The target is a response regulator from Alphaproteobacteria, possibly a single domain of it.

Target sequence: MARVLVVEDEFVIALNASMLLEDEGMLVDTAYDGAEALEMIVSNPPSLIVTDYMMPVMDGLELITALRRQGWRGPIILATAISEDRLPSNYKGGHDAYISKPYMAGDFVSLVKELLARAGQ

Starting nanobody, numbered sequentially rather than by an antibody scheme: QVQLQESGGGLVQPGGSLRLSCAASGRLFNVLYLSWFRQAPGKEREFVATALWKSGKTFYADSVQGRFTVSRDNAKNTVYLQMNSLKPEDTAVYYCAIGSRDDDGNRYYYWGQGTQVTVSS

Backbone model:
């Protein structure tokens, strides 16, 4: 059973994302900022991470950068209202997929499943 | 199985205060959070406040920030919502909700029956 970490500072957004993935048979943990997420990933690595960009303490791009620097290589989805072409120019990538918020439930679930399937190969 | 019972609702004047209680019966194993939602007639149910079970971290909807306080008493398996500076737009049925996880990692969501809060001159 795949274990997904949802990183999102707004409780209801995190809850809704969790419920969508759990309805598909996934195990879901939630972190509410990038620093909490990093700590959880180190202690119990997930199969996939979904992260927002704009979060307190450590934002999603900082989280992605830190994870890649530390050698964590699992799939990462960046889910944000900010257009991908408007991400800071000094961000070197590191996410495997992008989805714009607000997203359709079906698109979100399909993207997560697609990346989990690729990672299992 | 957990069952939830809300109490403390009623009629109050604008500017007044109420304290809602949510008592959980049954054993609280693997509880993740206890939350308050509300629903006004003809409107969608909306998030009010949450306390995370383990850390005690709290989240509030923007509309209640600074006026409402969520707290818990683990010894009594009870969550409280202190509502100060009440406004007519706070009129709604208030629901307590609990998120839990079984030993296999599956999430379960439980809802109370609701308690009516009416703010009116």
């Amino acid at each position: 059973m795949a274990r997904v970490l949802v990183v999102e500072d707004e409780f209801v957004i995190a809850l809704n994302a969790s419920m969508l993935l759990e309805d598909e048979g996934m195990l879901v943990d939630t972190a509410y900022d990038g620093a909490e997420a990093l700590e959880m990933i180190v202690s119990n690595p997930p199969s996939l991470i979904v992260t927002d960009y704009m979060m307190p303490v450590m934002d999603g791009l900082e989280l992605i950068t830190a994870l890649r620097r530390q050698g964590w290589r699992g799939p990462i989805i960046l889910a944000t209202a900010i257009s991908e072409d408007r991400l800071p120019s000094n961000y070197k990538g590191g996410h495997d997929a992008y989805i714009s918020k607000p997203y359709m439930a079906g698109d979100f679930v399909s993207l997560v499943k697609e990346l989990l399937a690729r990672a299992g190969q | 199985q957990v069952q939830l019972q809300e109490s403390g609702g009623g009629l109050v004047q604008p500017g007044g205060s109420l304290r809602l209680s949510c008592a959980a019966s049954g054993r609280l194993f693997n509880v993740l959070y206890l939350s308050w939602f509300r629903q006004a007639p003809g409107k969608e149910r909306e998030f009010v406040a949450t306390a995370l079970w383990k850390s005690g971290k709290t989240f509030y909807a923007d509309s209640v920030q600074g006026r409402f306080t969520v707290s818990r008493d683990n010894a009594k398996n009870t969550v409280y919502l202190q509502m100060n500076s009440l406004k007519p737009e706070d009129t709604a049925v208030y629901y307590c909700a609990i998120g839990s996880r079984d030993d296999d990692g599956n999430r379960y969501y439980y809802w109370g029956q609701g308690t009516q809060v009416t703010v009116s001159s």

All structures and effects on binding described here are computed, not measured.

## Tyr33Lys

What does Tyr33Lys, in the binder's CDR1, do to the starting design? The modelled interaction gets much weaker. Tyr33 rests against the target's Phe11 and Leu15, whereas the variant has no reliable predicted placement. A flexible, charged lysine is probably a poor substitute for a ring beside these hydrophobic residues.

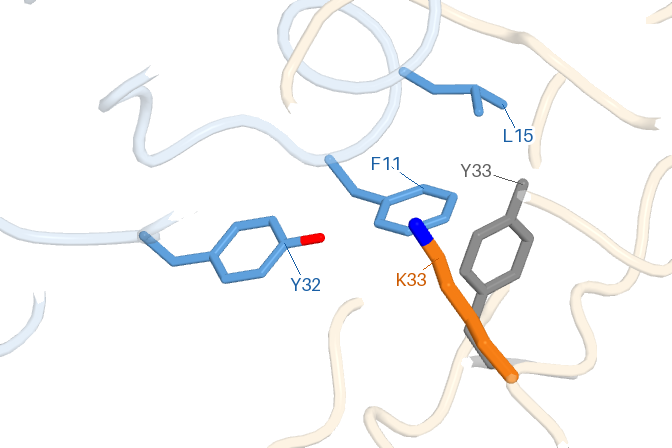
Tyr33Lys laid onto the earlier pose, with the old side chain gray, the new one orange, and target Phe11, Leu15 and Tyr32 blue. These views use one predicted model apiece and draw its polar contacts as dashes; the text follows the consensus of the predictions, so the two can differ.

## Tyr33Met, Ser35Asn and Arg107Gln

How do Tyr33Met and Ser35Asn in CDR1 fare alongside Arg107Gln in CDR3? This variant is expected to be a weaker binder than the start, which remains the running best. Arg107 forms a salt bridge with target Glu22 and hydrogen bonds with target Thr30 and the Val28 backbone. Neutral glutamine cannot keep the bridge, but with an uncertain pose and three mutations, the cause stays open.

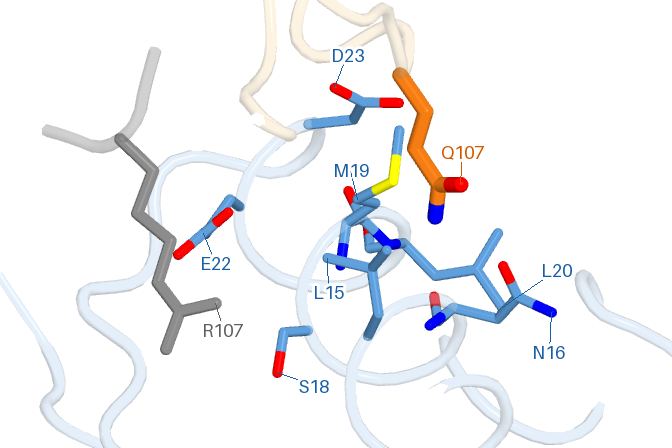
Arg107Gln laid onto the earlier pose, near target Leu15, Ser18, Met19 and Glu22.

## Leu52Phe

What follows from Leu52Phe, a larger hydrophobic side chain in CDR2? A much weaker binder is expected. Leu52 lies against target Tyr32, and with phenylalanine the binder no longer settles into a clear position. Although aromatic rings often pair well, this one may be too bulky or rigid for the space.

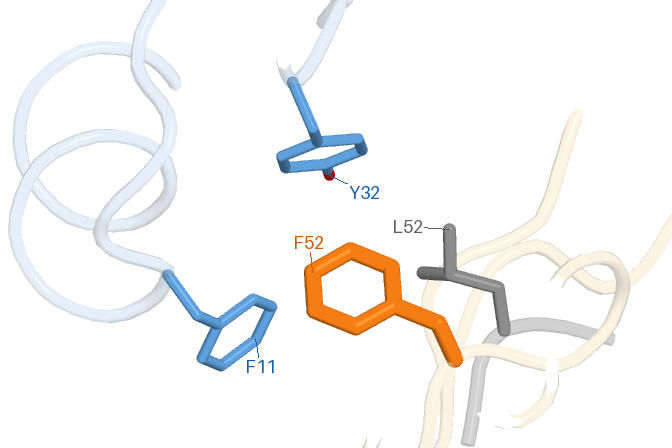
Leu52Phe beside target Phe11 and Tyr32.

## Arg101Lys

Does Arg101Lys, which keeps the positive charge in CDR3, make a difference? Yes, the modelled interaction gets far weaker. Arg101 makes a salt bridge with target Asp29 and a hydrogen bond to the backbone of target Val28. The variant's contacts are uncertain, but lysine's single amino group may be unable to serve both partners as arginine's broad guanidinium group does.

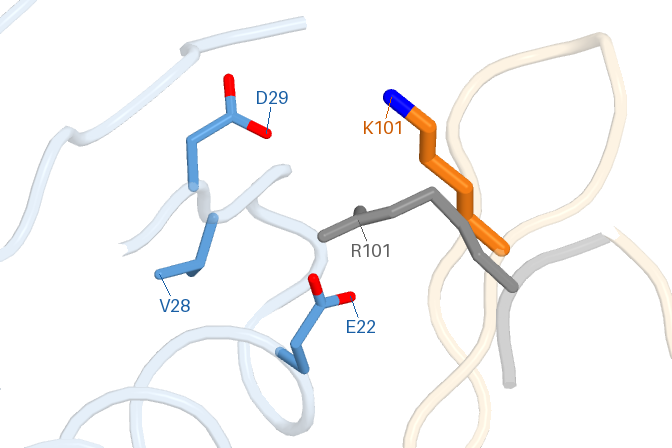
Arg101Lys with target Glu22, Val28 and Asp29.

## Tyr33Ile

How does the hydrophobic replacement Tyr33Ile compare with the running best? It is expected to be a far weaker binder. Tyrosine's packing against target Phe11 and Leu15 gives way to a poorly defined complex. Hydrophobicity alone seems insufficient here, perhaps because branched isoleucine lacks a ring's reach and flat face.

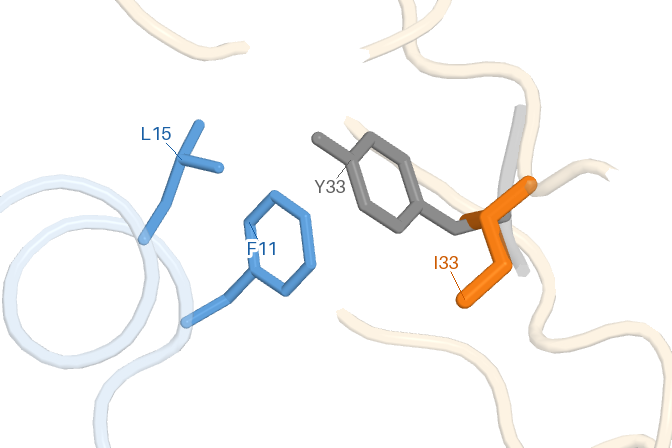
Tyr33Ile superimposed on the earlier pose, beside target Phe11 and Leu15.

## Tyr33Asn, Leu52Ile and Gly105Ile

What if all three CDRs change, through Tyr33Asn, Leu52Ile and Gly105Ile? The modelled interaction becomes much weaker. The variant removes the ring next to target Phe11, reshapes the side chain against target Tyr32, and adds bulk where glycine only grazes target Leu27. No dependable pose emerges, and any of these changes could contribute.

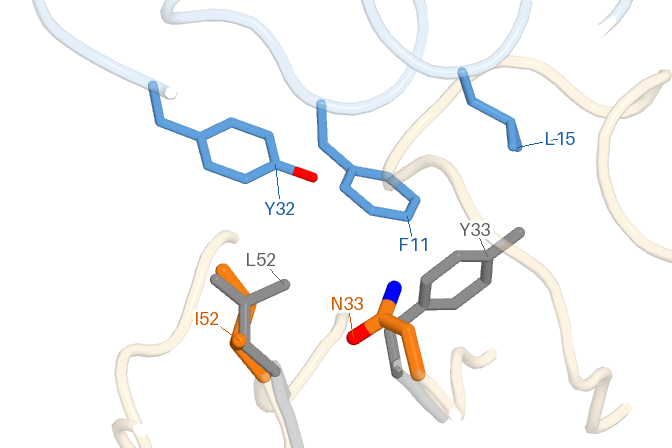
Tyr33Asn and Leu52Ile laid onto the earlier pose, with target Phe11, Leu15 and Tyr32.

## Thr50Ser, Lys57Asp and Arg107Asp

Where do Thr50Ser and Lys57Asp in CDR2 lead when combined with Arg107Asp? The result is expected to be a much weaker binder. In the running best, Thr50 meets target Phe11, Lys57 brushes target Tyr32 and Asp33, and Arg107 pairs with target Glu22. Both new aspartates could face acidic neighbours, so repulsion is plausible, though the new geometry is unresolved and no mutation is isolated.

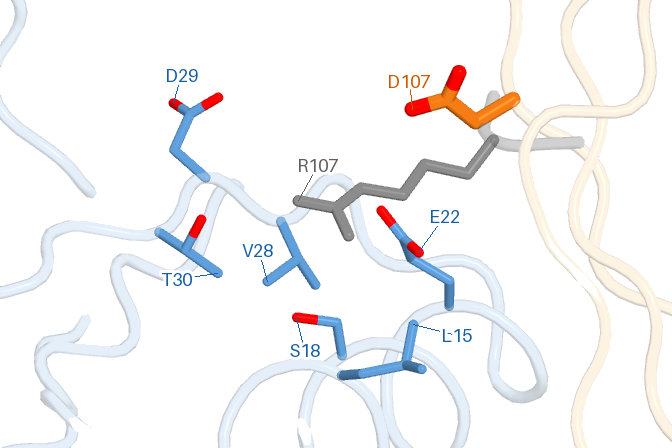
Arg107Asp with target Glu22, Val28, Asp29 and Thr30.

## Tyr33Arg

What happens with Tyr33Arg, which offers a flat but charged group? The modelled interaction gets much weaker. Where tyrosine covers target Phe11 and Leu15, arginine yields no trustworthy arrangement. Arginine can stack on aromatic rings, but that probably does not repay the cost of burying its charge on this nonpolar patch.

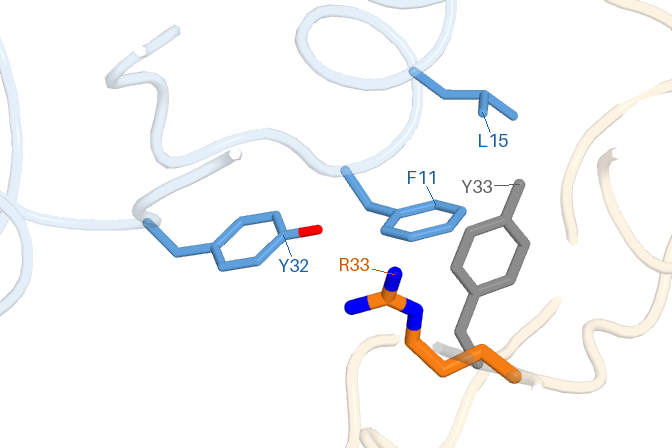
Tyr33Arg overlaid on the earlier pose, near target Phe11, Leu15 and Tyr32.

## Arg107Glu

How does the design respond to the charge reversal Arg107Glu on its own? It is expected to become a far weaker binder. Glutamate can neither form arginine's salt bridge with target Glu22 nor donate its side-chain hydrogen bonds. The variant cannot be placed with confidence, but an acid facing another acid is a likely reason for the loss.

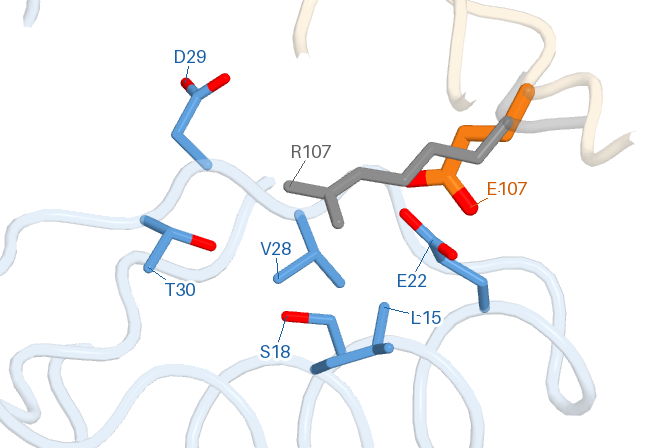
Arg107Glu laid onto the earlier pose, with target Glu22, Val28, Asp29 and Thr30.

## Ser35Gly

Does removing a small CDR1 side chain with Ser35Gly matter? It does: the modelled interaction gets far weaker. Ser35 hardly reaches target Phe11 and the variant's pose is unclear, so contacts do not explain the result. Glycine may loosen the backbone that positions the binder's Tyr33.

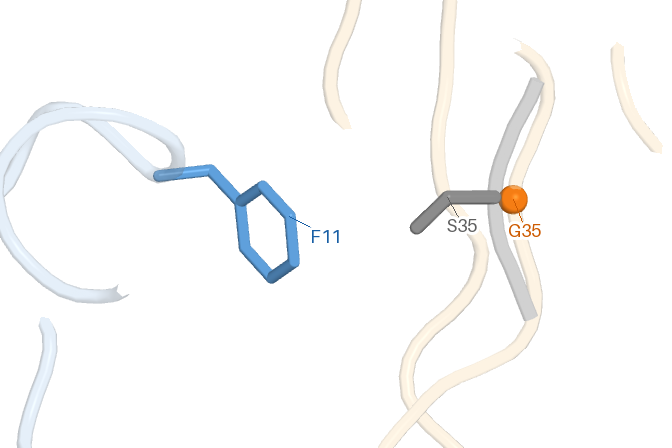
Ser35Gly superimposed on the earlier pose, near target Phe11.

## Asn106His

What comes of Asn106His in CDR3? The variant is expected to be a stronger binder, and it replaces the start as the running best. Asparagine only skims target Leu27, while histidine sits against target Met1. The imidazole ring probably offers a broader packing surface while remaining polar enough for partial exposure to water.

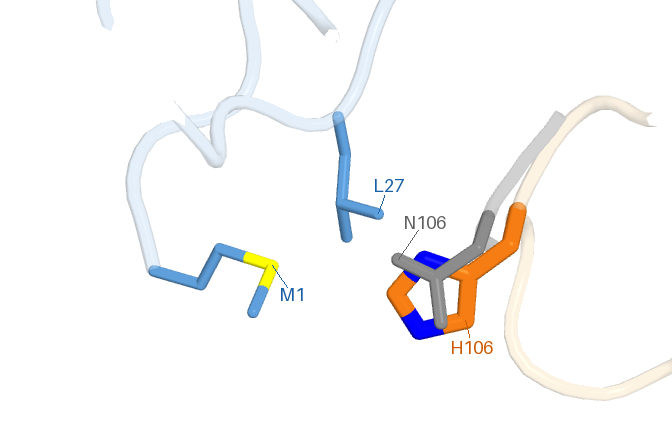
Asn106His with target Met1 and Leu27.

## Tyr33Phe

With His106 in place, what is the effect of Tyr33Phe? The modelled interaction gets stronger, and Phe33 is carried forward too. Phenylalanine contacts target Phe11 and Leu15 just as tyrosine does, so no new partner accounts for the gain. Dropping the hydroxyl may spare the cost of burying a polar group while preserving the ring's fit.

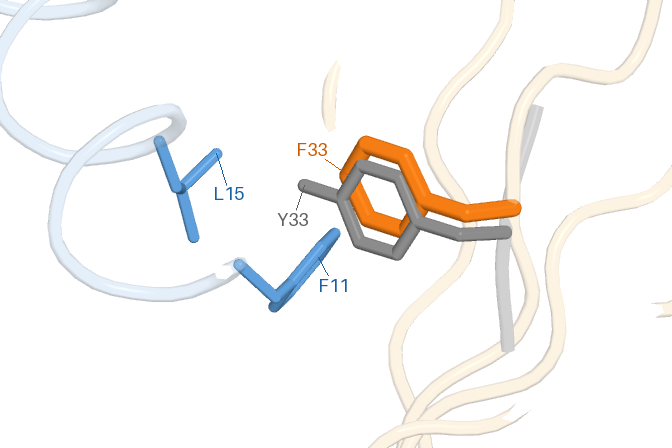
Tyr33Phe beside target Phe11 and Leu15.

## Phe33Leu, Gly105Ser and Arg107Lys

How does this running best take Phe33Leu, Gly105Ser and Arg107Lys together? A much weaker binder is expected. Leucine gives up the ring against target Phe11 and Leu15, and serine restricts a glycine position near target Leu27. Lysine keeps the charge but may not span target Glu22 and Thr30 as arginine does. The binding geometry is uncertain, and the three effects cannot be separated.

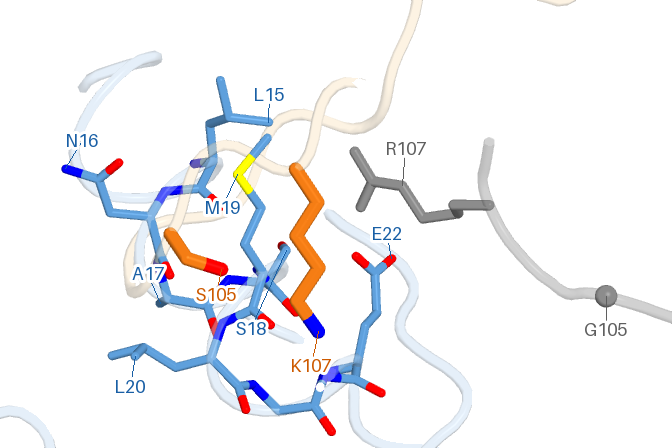
Arg107Lys and Gly105Ser laid onto the earlier pose, with the target stretch from Leu15 to Asp23.

## Arg107His

And what about Arg107His alone? The modelled interaction gets weaker, so arginine stays. Histidine still touches target Glu22 and hydrogen bonds to it, but the salt bridge and the bond to target Thr30 disappear. The binder's neighbouring His106 also loses the packing it has against target Leu27 in the running best. A shorter, mostly neutral side chain appears to do only part of arginine's job.

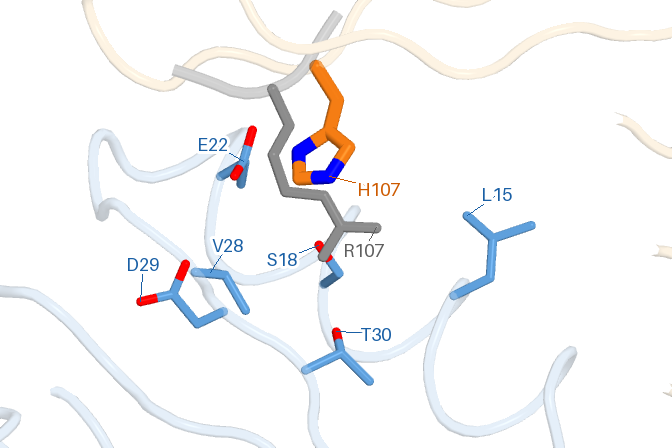
Arg107His with target Ser18, Glu22, Val28 and Thr30.

## Ser35Ala, Gly105Tyr and Tyr109Trp

What results when Ser35Ala accompanies Gly105Tyr and Tyr109Trp in CDR3? This is expected to be a far weaker binder. Tyr109 lies across target Leu15, Met19 and Glu22, and hydrogen bonds to that glutamate. Tryptophan is larger and lacks the hydroxyl, which could spoil the fit. However, no clear pose is predicted, and trimming Ser35 or enlarging Gly105 could matter as much.

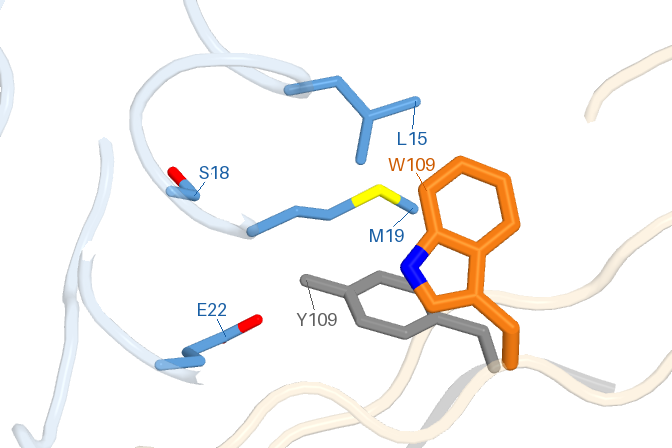
Tyr109Trp overlaid on the earlier pose, with target Leu15, Ser18, Met19 and Glu22.

## Ser35Thr

What does the extra methyl group of Ser35Thr do? It makes the modelled interaction weaker. Threonine presses against target Phe11, which serine scarcely reaches, so the contacts alone do not explain the loss. The branched side chain may crowd its neighbours, and added contact need not mean better fit.

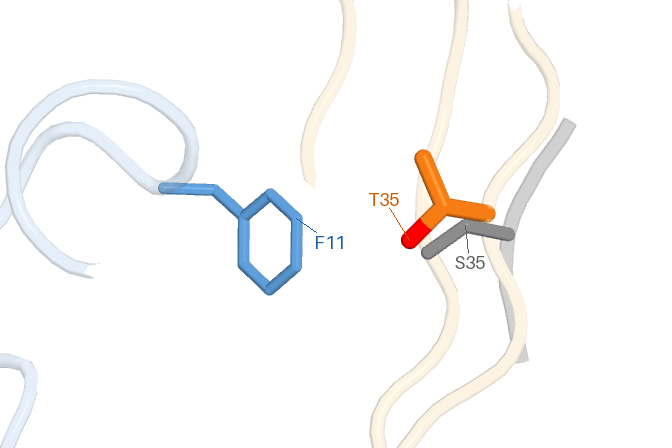
Ser35Thr next to target Phe11.

## Trp53Glu, Asp104Ser and Tyr108Glu

How does Trp53Glu in CDR2 play out with Asp104Ser and Tyr108Glu in CDR3? The variant is expected to be a stronger binder, and all three mutations join the running best. Positions 53 and 108 have no lasting contact with the target before or after, and position 104 only grazes target Leu27 either way. Contacts leave the gain unexplained; loop shape or overall charge might contribute, but no single mutation can be credited.

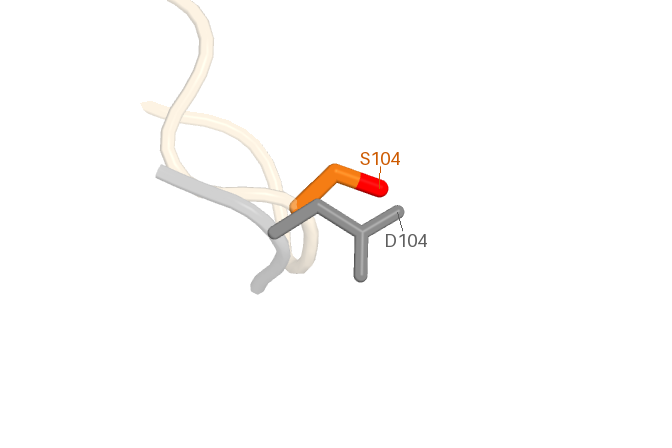
Asp104Ser, with no target residue close enough to be drawn.

## Leu34Val

Does shortening a CDR1 side chain with Leu34Val shift the balance? The modelled interaction stays about the same, and the running best keeps Leu34. Neither residue makes sustained contact with the target, and the nanobody seems to tolerate this modest hydrophobic swap.

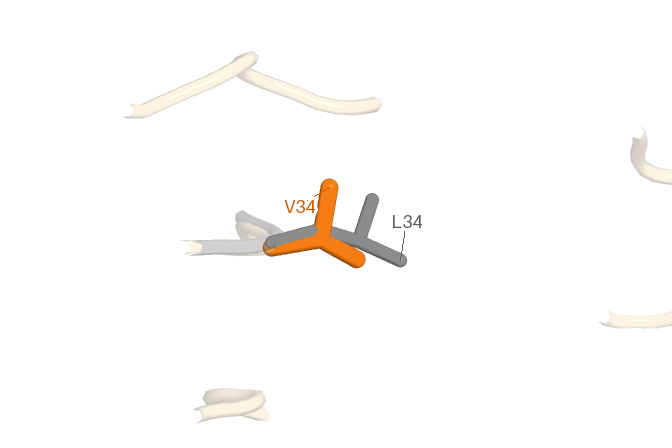
Leu34Val, with no target residue near enough to appear.

## The best design and what the predictions favor

The best design carries Tyr33Phe, Trp53Glu, Asp104Ser, Asn106His and Tyr108Glu, and is expected to be a much stronger binder than the start, with a confidently predicted interface.

Final sequence: QVQLQESGGGLVQPGGSLRLSCAASGRLFNVLFLSWFRQAPGKEREFVATALEKSGKTFYADSVQGRFTVSRDNAKNTVYLQMNSLKPEDTAVYYCAIGSRDDSGHREYYWGQGTQVTVSS

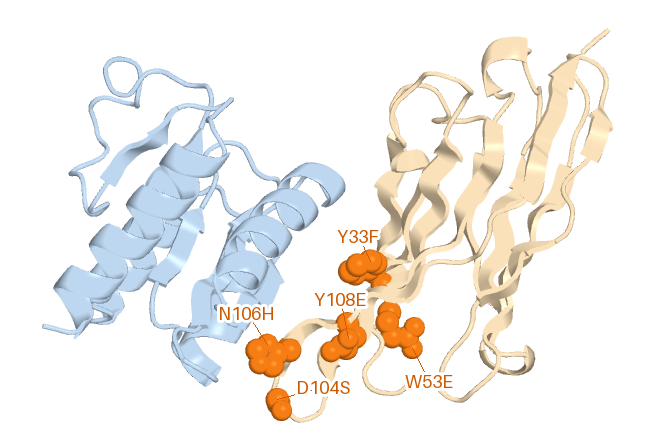
The whole final complex, with the target pale blue, the binder pale orange and side chains that differ from the start as orange spheres.

The predictions favor closely fitted, largely nonpolar cover around target Phe11. Binder position 33 does best with an aromatic ring against target Phe11 and Leu15, with phenylalanine ahead of tyrosine. The binder's framework Phe47 and CDR2 residues Thr50, Leu52 and Phe59 also surround Phe11, with Phe47 reaching target Val12, and Leu52 and Phe59 reaching target Tyr32.

On the acidic part of the site, they favor arginines in CDR3: Arg101 for target Asp29 and the Val28 backbone, and Arg107 for target Glu22 and Thr30. Binder Tyr109 combines packing on target Leu15 and Met19 with a hydrogen bond to Glu22, while His106 extends the interface to target Met1 and Leu27. The binder's Glu53, Ser104 and Glu108 are supported only as a set.

The predictions argue against charged or branched aliphatic residues at binder position 33, phenylalanine at 52, lysine at 101, and glutamate or histidine at 107. They also favor keeping the small serine at 35, where both removing and enlarging the side chain weaken the modelled interaction.